Scientist: The starting design is a 64-residue minibinder against a bacterial ADP-ribose pyrophosphatase.

Target: MRGGRNEVVEEYQHLIERGLTQESIYRGQLLKLRVDTVALPNGETAQREIVEHPGAVAAVPVTEDDQVIMVRQFRYPINQITIEIPAGKLEFGEEPETALKRELAEETGLKAGKIQLLGEFYSAPGFSNEKILVYLVRELSPQVITEKTDSEEFLEPVKIPLDEALRMAADGRLRDAKTIIGLNWAKAALRE

Starting binder: MSSSEEKFVKQAEKVFKKLLEDGDPKLVKRYLRFFKVFLGEDHPELYKEMLEEFKEFLKKKKKK

A model of the two together, with the target as the first chain:
């Protein structure tokens, strides 16, 4: 149709891969690994190794005096201590804001009076469908958590001036993608 | 101290008192780590009082 618009898929058909078969390889506590056979745009086939992830939420908790609350933790896969914004994976059937409130409380002991979705991004789309939703949270106050906290998480909260955290993101002292993205998105949102 | 900071501090005090009343030492200890971050520099005397109350709480538990 000369007067209509092409859908993005139709416009980029020369890039599209079509799933043919799927094979489950591993089902862990967090991740599921599968291998798909796909049809390439040139008609040949290829294999795609895919890590399924349930998705995650992350909070940028900013105080009224422009401090950001983050957590220090050990990340075994990279064998490093990191400083990160609070985050956690979605549980089965859980709404993102419910997960956000739960993770904020568990990791920082805080609740938020104001919650704003900043955006979402894919952490590693070359091999995983992990999507992370990032929220700015404000109007922070302490709350009592009545349920048992998972004994396998060991986090240390920290409070850092937002501008210092942004400098740490810019100069490589912060190396966690959601933290770098979240701090910058929060700064942009606070300017508006 | 700002009005919102006063509210934060009062809420922290309420939370701490509730934690002591509930009587779970592991949970109280976890929250003392949060309060160290939120109060330790800006309200050091309050945080010190919380630590002393926790020590007394532990002494009462051990006496039985």
């Amino acid at each position: 149709m000369r007067g209509g618009r092409n859908e993005v898929v139709e416009e980029y058909q020369h890039l599209i891969e079509r799933g043919l078969t799927q094979e489950s390889i591993y089902r862990g506590q967090l991740l599921k690994l599968r291998v798909d056979t796909v049809a390439l745009p040139n008609g040949e086939t290829a294999q795609r190794e895919i890590v399924e992830h349930p998705g995650a939420v992350a909070a940028v908790p900013v105080t009224e005096d422009d401090q950001v609350i983050m957590v220090r933790q050990f990340r075994y896969p990279i064998n490093q201590i990191t400083i990160e914004i609070p985050a956690g994976k979605l549980e089965f059937g859980e709404e993102p804001e419910t997960a956000l409130k739960r993770e904020l409380a568990e990791e920082t002991g805080l609740k938020a009076g104001k919650i704003q979705l900043l955006g979402e991004f894919y952490s590693a789309p070359g091999f995983s469908n992990e999507k992370i939703l990032v929220y700015l949270v404000r109007e922070l106050s302490p709350q009592v958590i009545t349920e048992k906290t998972d004994s396998e998480e060991f986090l240390e909260p920290v409070k850092i001036p937002l501008d210092e955290a942004l400098r740490m993101a810019a100069d490589g002292r912060l190396r966690d993608a959601k933290t770098i993205i979240g701090l910058n998105w929060a700064k942009a949102a606070l300017r508006e | 101290m700002s009005s919102s900071e006063e509210k934060f501090v009062k809420q922290a005090e309420k939370v701490f008192k509730k934690l002591l009343e509930d009587g779970d030492p592991k949970l109280v200890k976890r929250y003392l780590r949060f309060f160290k971050v939120f109060l330790g520099e800006d309200h050091p005397e309050l945080y010190k009082e919380m630590l002393e109350e926790f020590k007394e709480f532990l002494k009462k538990k051990k006496k039985k």

How does it sit?

Colleague: Every structure and outcome here is computed, and none rests on a binding measurement. Two binder helices meet the target. From the first, Phe8, Gln11, Val15 and Lys18 line the target's Leu140 to Val144 stretch, and Ser4 hydrogen-bonds to target Glu64. From the second, Arg30, Tyr31, Phe34 and Phe38 cover the target's Glu106 to Leu110 segment, with Tyr31 also hydrogen-bonding to the backbone of Gln143 and Ile145. Binder Phe35 rests on target Pro142, Val37 lies along the strand from Pro157 to Lys159, and Asp42 forms a salt bridge with that lysine.

Scientist: The first swap is K26S, at a binder lysine in the second helix with no lasting target contact. Should it go into affinity maturation?

Colleague: It's optional; predicted binding seems unaffected. Serine makes no lasting contact either, and the starting design remains the incumbent, our best so far.

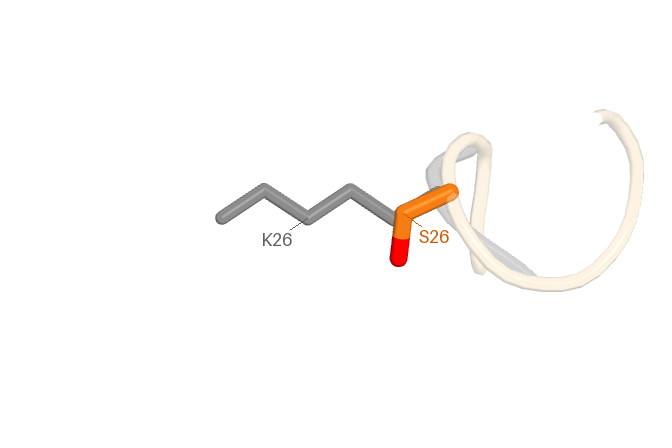
K26S, with no target residue near enough to draw; close-ups show the old side chain in gray, the new one in orange and target residues in blue. These views use one predicted model apiece and draw its polar contacts as dashes; the discussion ignores those that don't recur across predictions.

Scientist: Consider F38Y. The phenylalanine packs against the target's Ile69 and Leu110. Does the swap raise, lower or preserve binding?

Colleague: It raises predicted binding, and this becomes the incumbent. Tyrosine keeps that packing and adds a hydrogen bond to the backbone of target Thr108. The ring presumably suits the hydrophobic patch while its hydroxyl finds a polar partner at the edge.

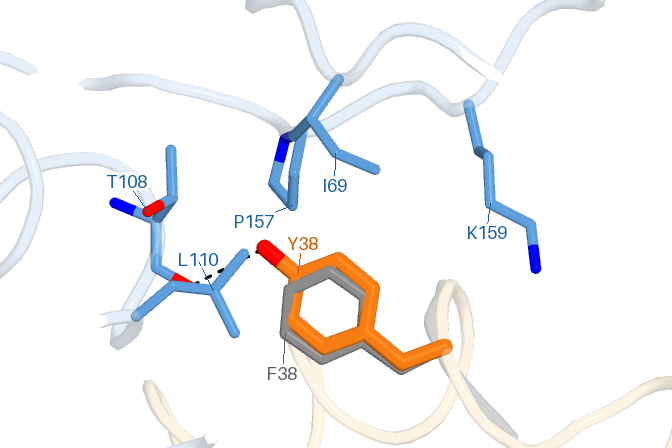
F38Y with target Ile69, Thr108, Leu110, Pro157 and Lys159.

Scientist: Evaluate V15A, in the first helix, where valine sits against target Pro142, Gln143 and Val144. Better binder, worse or equivalent?

Colleague: A worse binder, as modelled. Alanine only grazes Val144, and binder Phe35 loses its packing on Pro142. A lone methyl group is probably too small to fill the space against this loop.

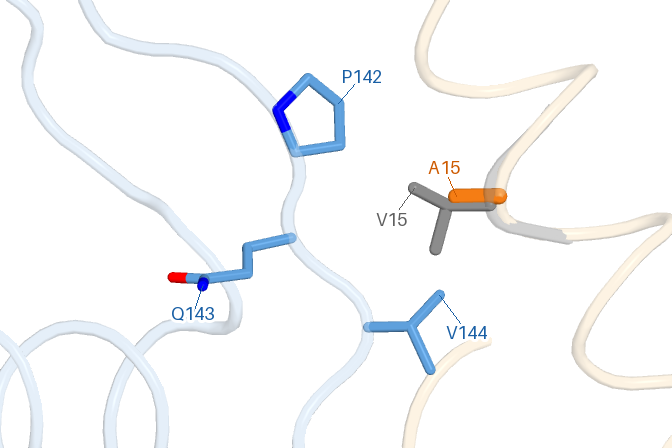
V15A with target Pro142, Gln143 and Val144.

Scientist: Binder Arg33, in the second helix, only brushes target Pro157. Is R33M worth including?

Colleague: It's optional, with little change in expected binding. Methionine does settle against Pro157, a reasonable partner for a nonpolar chain, but that brings no clear gain. The incumbent stays.

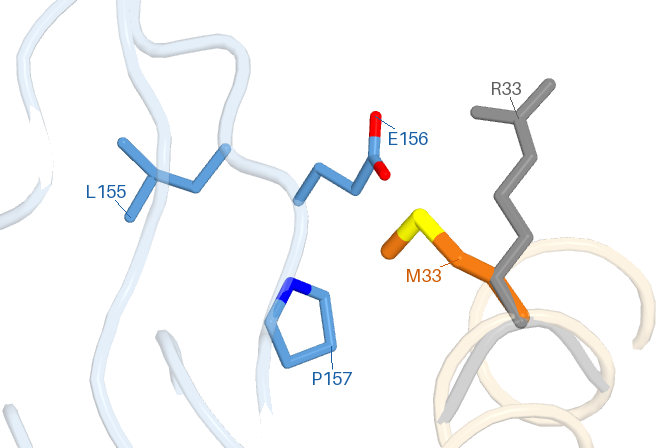
R33M with target Leu155, Glu156 and Pro157.

Scientist: Take L27F, also in the second helix. The leucine leans on target Ile145. Does binding rise, fall or hold?

Colleague: It's predicted to hold, so the incumbent is unchanged. Phenylalanine finds no steady contact, and binder Ser4 loses its hydrogen bond to target Glu64. Neither of the lost interactions appears to carry much weight.

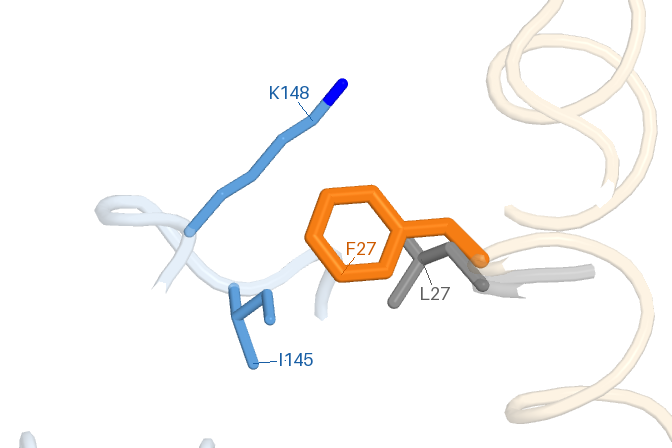
L27F with target Ile145 and Lys148.

Scientist: How does F35E compare, replacing the binder ring that rests on target Pro142: better, worse or equivalent?

Colleague: Equivalent in the predictions, and not adopted. Glutamate hardly reaches Pro142, and the Ser4 hydrogen bond goes. However, binder Tyr31 now packs on Pro142, Leu19 meets target Ile145, and Arg30 bonds to the backbone of target Thr146. Those adjustments may make up for the missing ring.

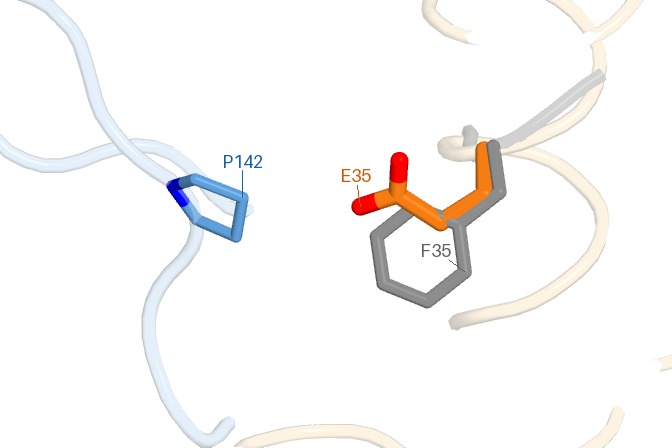
F35E with target Pro142.

Scientist: Binder Arg30 hydrogen-bonds to the backbone of target Glu106. Should R30K go forward?

Colleague: Yes; it seems to boost predicted binding, so the incumbent now carries F38Y and R30K. Lysine makes the same backbone hydrogen bond, while Ser4 loses its bond to target Glu64. Either basic side chain can donate to a backbone carbonyl, and the contacts don't explain why lysine does better.

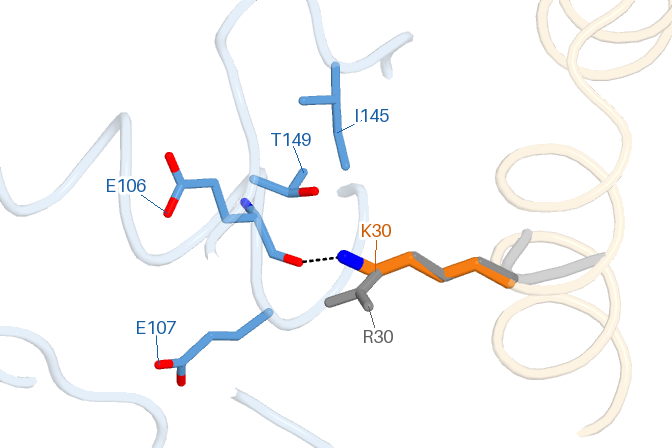
R30K with target Glu106, Glu107, Ile145 and Thr149.

Scientist: Consider V37T. The valine lies against target Pro157, Val158 and Lys159. Is binding raised, lowered or preserved?

Colleague: Preserved, by prediction, and valine stays. Threonine packs on Pro157 and Val158 and hydrogen-bonds to the Pro157 backbone. Elsewhere, binder Ser4, Ala12 and Leu27 gain contacts, while Gln11 and Tyr31 each give up a bond to the target backbone and Tyr31 leaves Gly109. Threonine's valine-like shape probably lets it fit, with gains and losses roughly balancing.

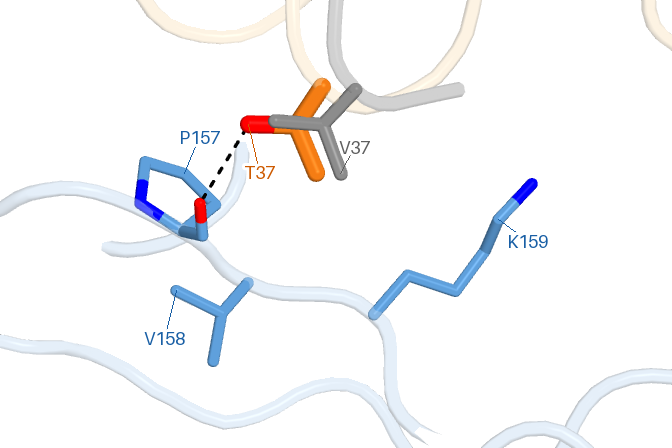
V37T with target Pro157, Val158 and Lys159.

Scientist: This round tries K26S on the current incumbent, where the lysine still has no steady partner on the target. Better, worse or equivalent?

Colleague: Computed binding is equivalent, so nothing carries forward. Serine stays clear of the target too, although neighbouring Leu27 now packs on target Ile145. Position 26 seems to lie outside the working interface.

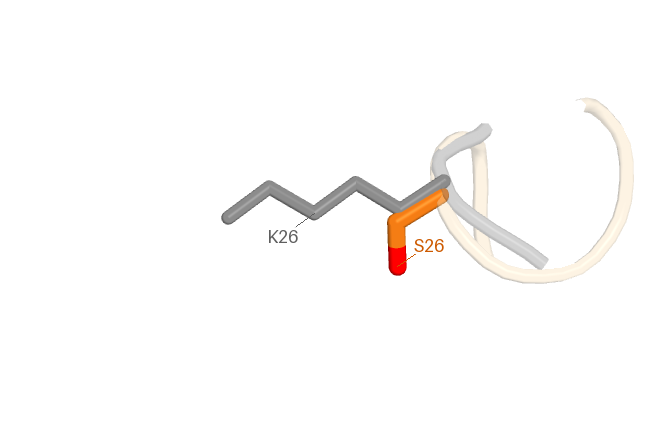
K26S, with no target residue close enough to be shown.

Scientist: In the incumbent, Leu27 only skims target Ile145. Does L27I deserve a place?

Colleague: It's optional; modelled binding hardly moves, and leucine stays. Isoleucine has no stable contact. As with phenylalanine, losing touch with Ile145 from here seems to cost little.

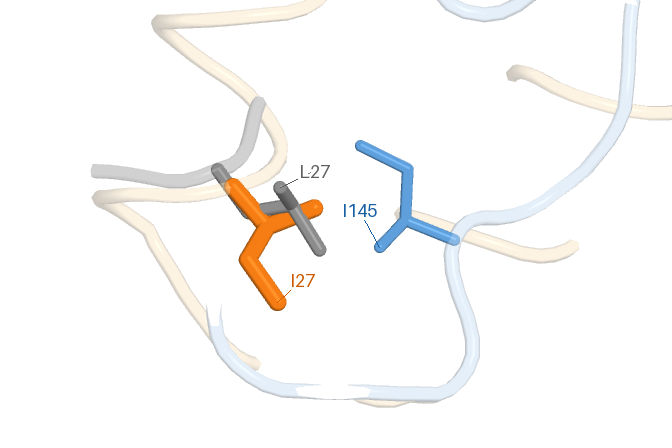
L27I with target Ile145.

Scientist: Now D22Q, in the first helix, where the aspartate just reaches target Val144. Does it strengthen, weaken or preserve binding?

Colleague: It's expected to preserve it, leaving the incumbent in place. Glutamine brushes Val144 and Ile145, and binder Leu27 packs on Ile145. With such glancing contact, removing the charge apparently matters little.

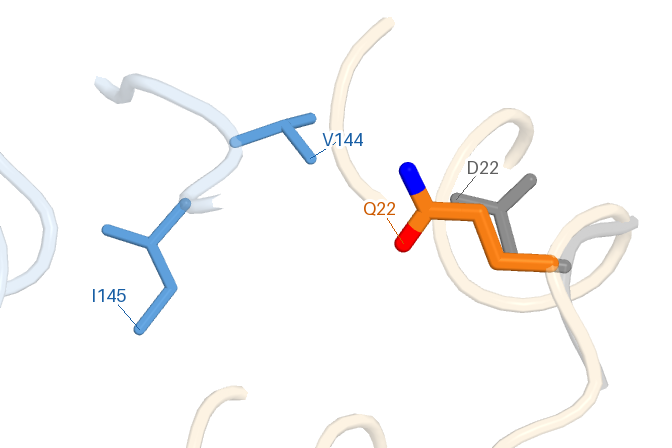
D22Q with target Val144 and Ile145.

Scientist: Evaluate D22E, which keeps the charge but lengthens that same side chain near target Val144. Better binder, worse or equivalent?

Colleague: Equivalent, as predicted, and aspartate stays. Glutamate also just grazes Val144. Extra reach probably offers little when the nearby target side chain is nonpolar.

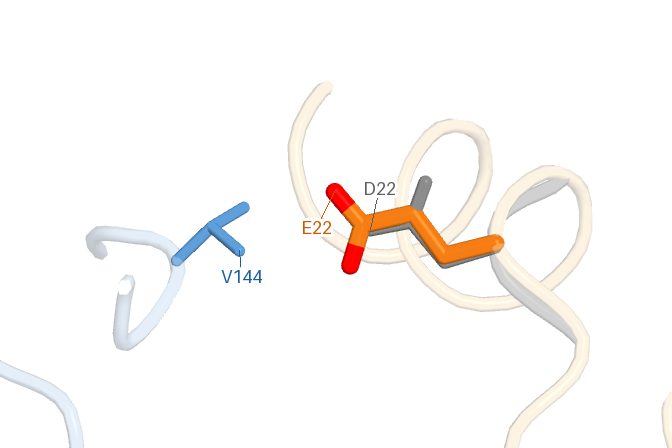
D22E with target Val144.

Scientist: Ser4, near the start of the first helix, now makes only faint contact with target Glu64. Should S4P be included?

Colleague: It's optional; predicted binding looks unaffected, so the incumbent stands. Proline has the same faint contact. It is often tolerated at the beginning of a helix, which may be why it does no evident harm.

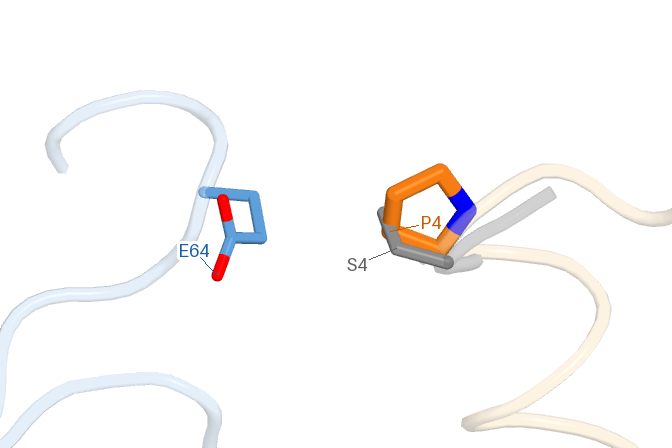
S4P with target Glu64.

Scientist: Consider V37Y, at the valine that packs along target Pro157, Val158 and Lys159. Does it raise, lower or preserve binding?

Colleague: It lowers predicted binding sharply and is dropped. Tyrosine hydrogen-bonds to target Glu156 and packs on Glu156 and Pro157, but loses Val158 and Lys159. The ring is probably too bulky to nestle against the strand as valine and threonine do, and its new hydrogen bond doesn't compensate.

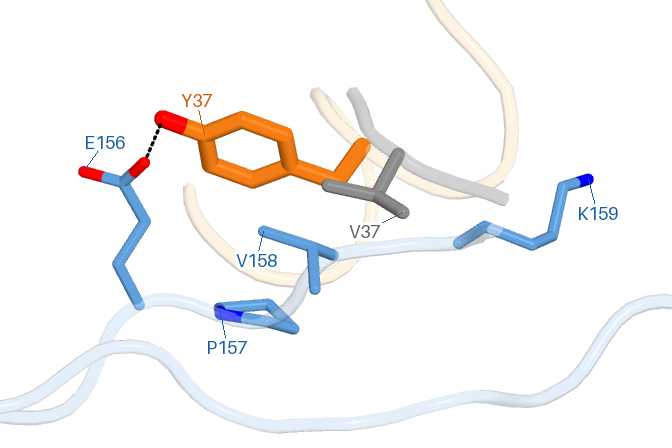
V37Y with target Glu156, Pro157, Val158 and Lys159.

Scientist: What about V15T, at the valine covering target Pro142, Gln143 and Val144: better, worse or equivalent?

Colleague: Worse, in the predictions, so valine stays. Threonine keeps only the packing on Pro142. Taken with alanine, this suggests the site needs both bulk and a nonpolar surface. The exchange tolerated at position 37, where the hydroxyl found a backbone partner, doesn't transfer here.

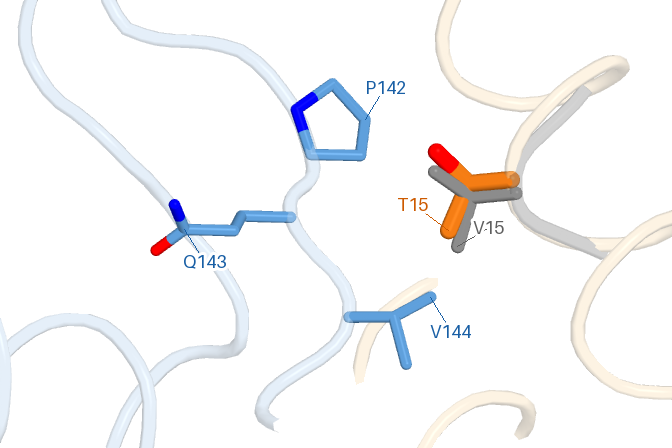
V15T with target Pro142, Gln143 and Val144.

Scientist: Binder Phe8 packs against target Leu110, Leu140, Ser141 and Pro142. Should F8M go into affinity maturation?

Colleague: No; it seems to undermine predicted binding severely. Methionine keeps Ser141 and Pro142 but loses both leucines. Binder Tyr31 also shifts onto Pro142, giving up Gly109 and Gln143, while Leu27 and Lys30 pick up target Ile145. A flexible chain probably cannot fill the hydrophobic site as the broad ring does, and the neighbouring contacts may depend on that fit.

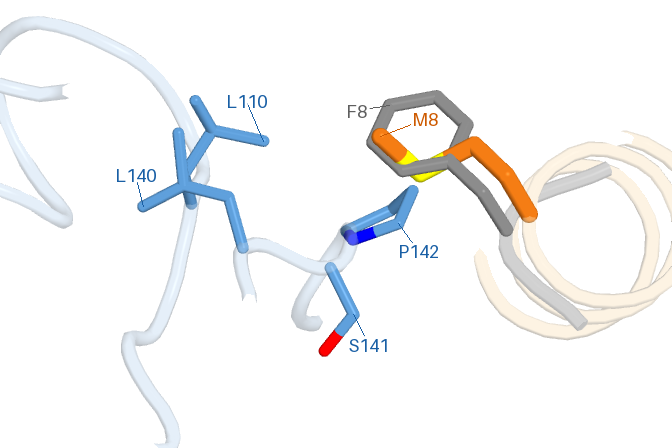
F8M with target Leu110, Leu140, Ser141 and Pro142.

Scientist: Take Y38V. The tyrosine packs on target Ile69 and Leu110 and bonds to the Thr108 backbone. Does binding rise, fall or hold?

Colleague: Modelled binding falls steeply, and tyrosine stays. Valine merely skims target Ile69 and Lys159, losing Leu110 and the hydrogen bond. Binder Ser4 regains its bond to Glu64 and Asp42 its salt bridge to Lys159, but these don't rescue it. Valine is likely too short to reach into the patch.

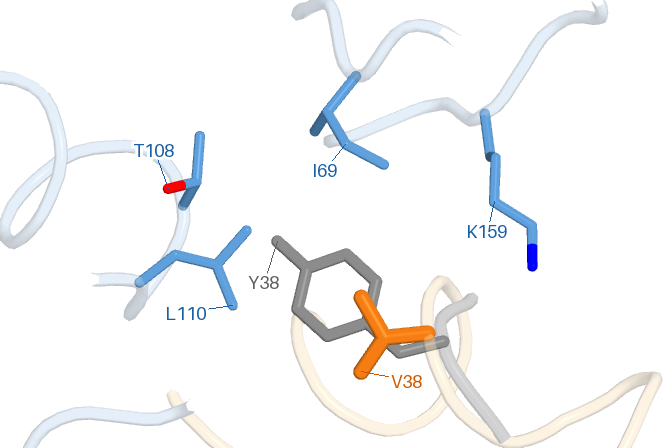
Y38V with target Ile69, Thr108, Leu110 and Lys159.

Scientist: Evaluate Y38F, which removes the hydroxyl from that tyrosine beside target Ile69, Thr108 and Leu110. Better, worse or equivalent?

Colleague: A worse binder by prediction, though the loss is smaller than with valine. Phenylalanine packs against all those residues but cannot make the hydrogen bond. That agrees with the earlier F38Y round: the ring appears to supply the packing, and the hydroxyl a further gain.

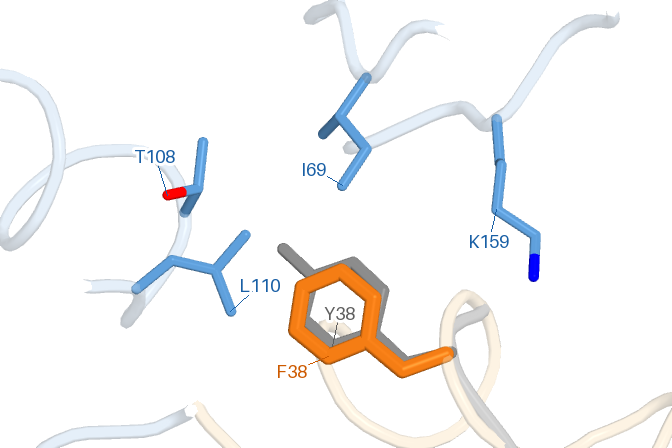
Y38F with target Ile69, Thr108, Leu110 and Lys159.

Scientist: Which design comes out best overall?

Colleague: The one carrying F38Y and R30K. It is predicted to bind far better than the start, and its modelled interface is a confident one.

Final binder: MSSSEEKFVKQAEKVFKKLLEDGDPKLVKKYLRFFKVYLGEDHPELYKEMLEEFKEFLKKKKKK

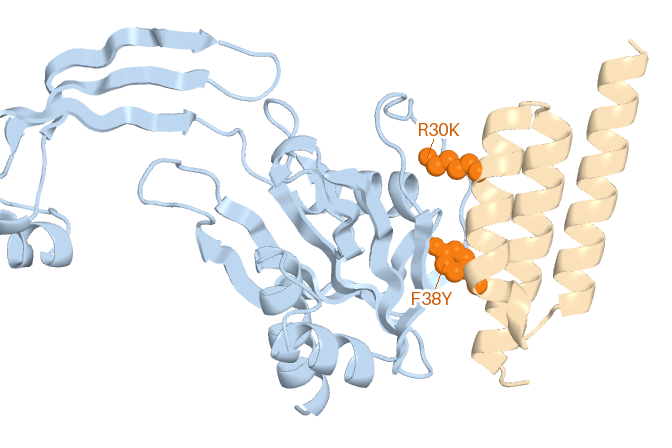
The whole final complex, with the target in pale blue, the binder in pale orange and the side chains that differ from the start as orange spheres.

Scientist: So what does this target want from a binder?

Colleague: The predictions favor aromatic rings on the hydrophobic surface around target Leu110: phenylalanine at binder position 8, and tyrosine at 38, where it also bonds to the Thr108 backbone. They favor valine at 15 against the Pro142 to Val144 stretch, and a compact branched residue, valine or threonine, at 37 along the Pro157 strand. At 30, lysine is preferred to arginine, for reasons that remain unclear.

Binder Gln11, Lys18, Tyr31 and Phe34 also line the final interface, but none is swapped, so their preferences are untested. Positions 4, 22, 26, 27, 33 and 35 tolerate the swaps tried without a clear predicted gain.

The predictions argue against methionine at 8, a smaller or more polar residue at 15, a bulky ring at 37, and losing the hydroxyl or, above all, the ring at 38. On this surface, added polar contacts seem to help only when the packing around them survives.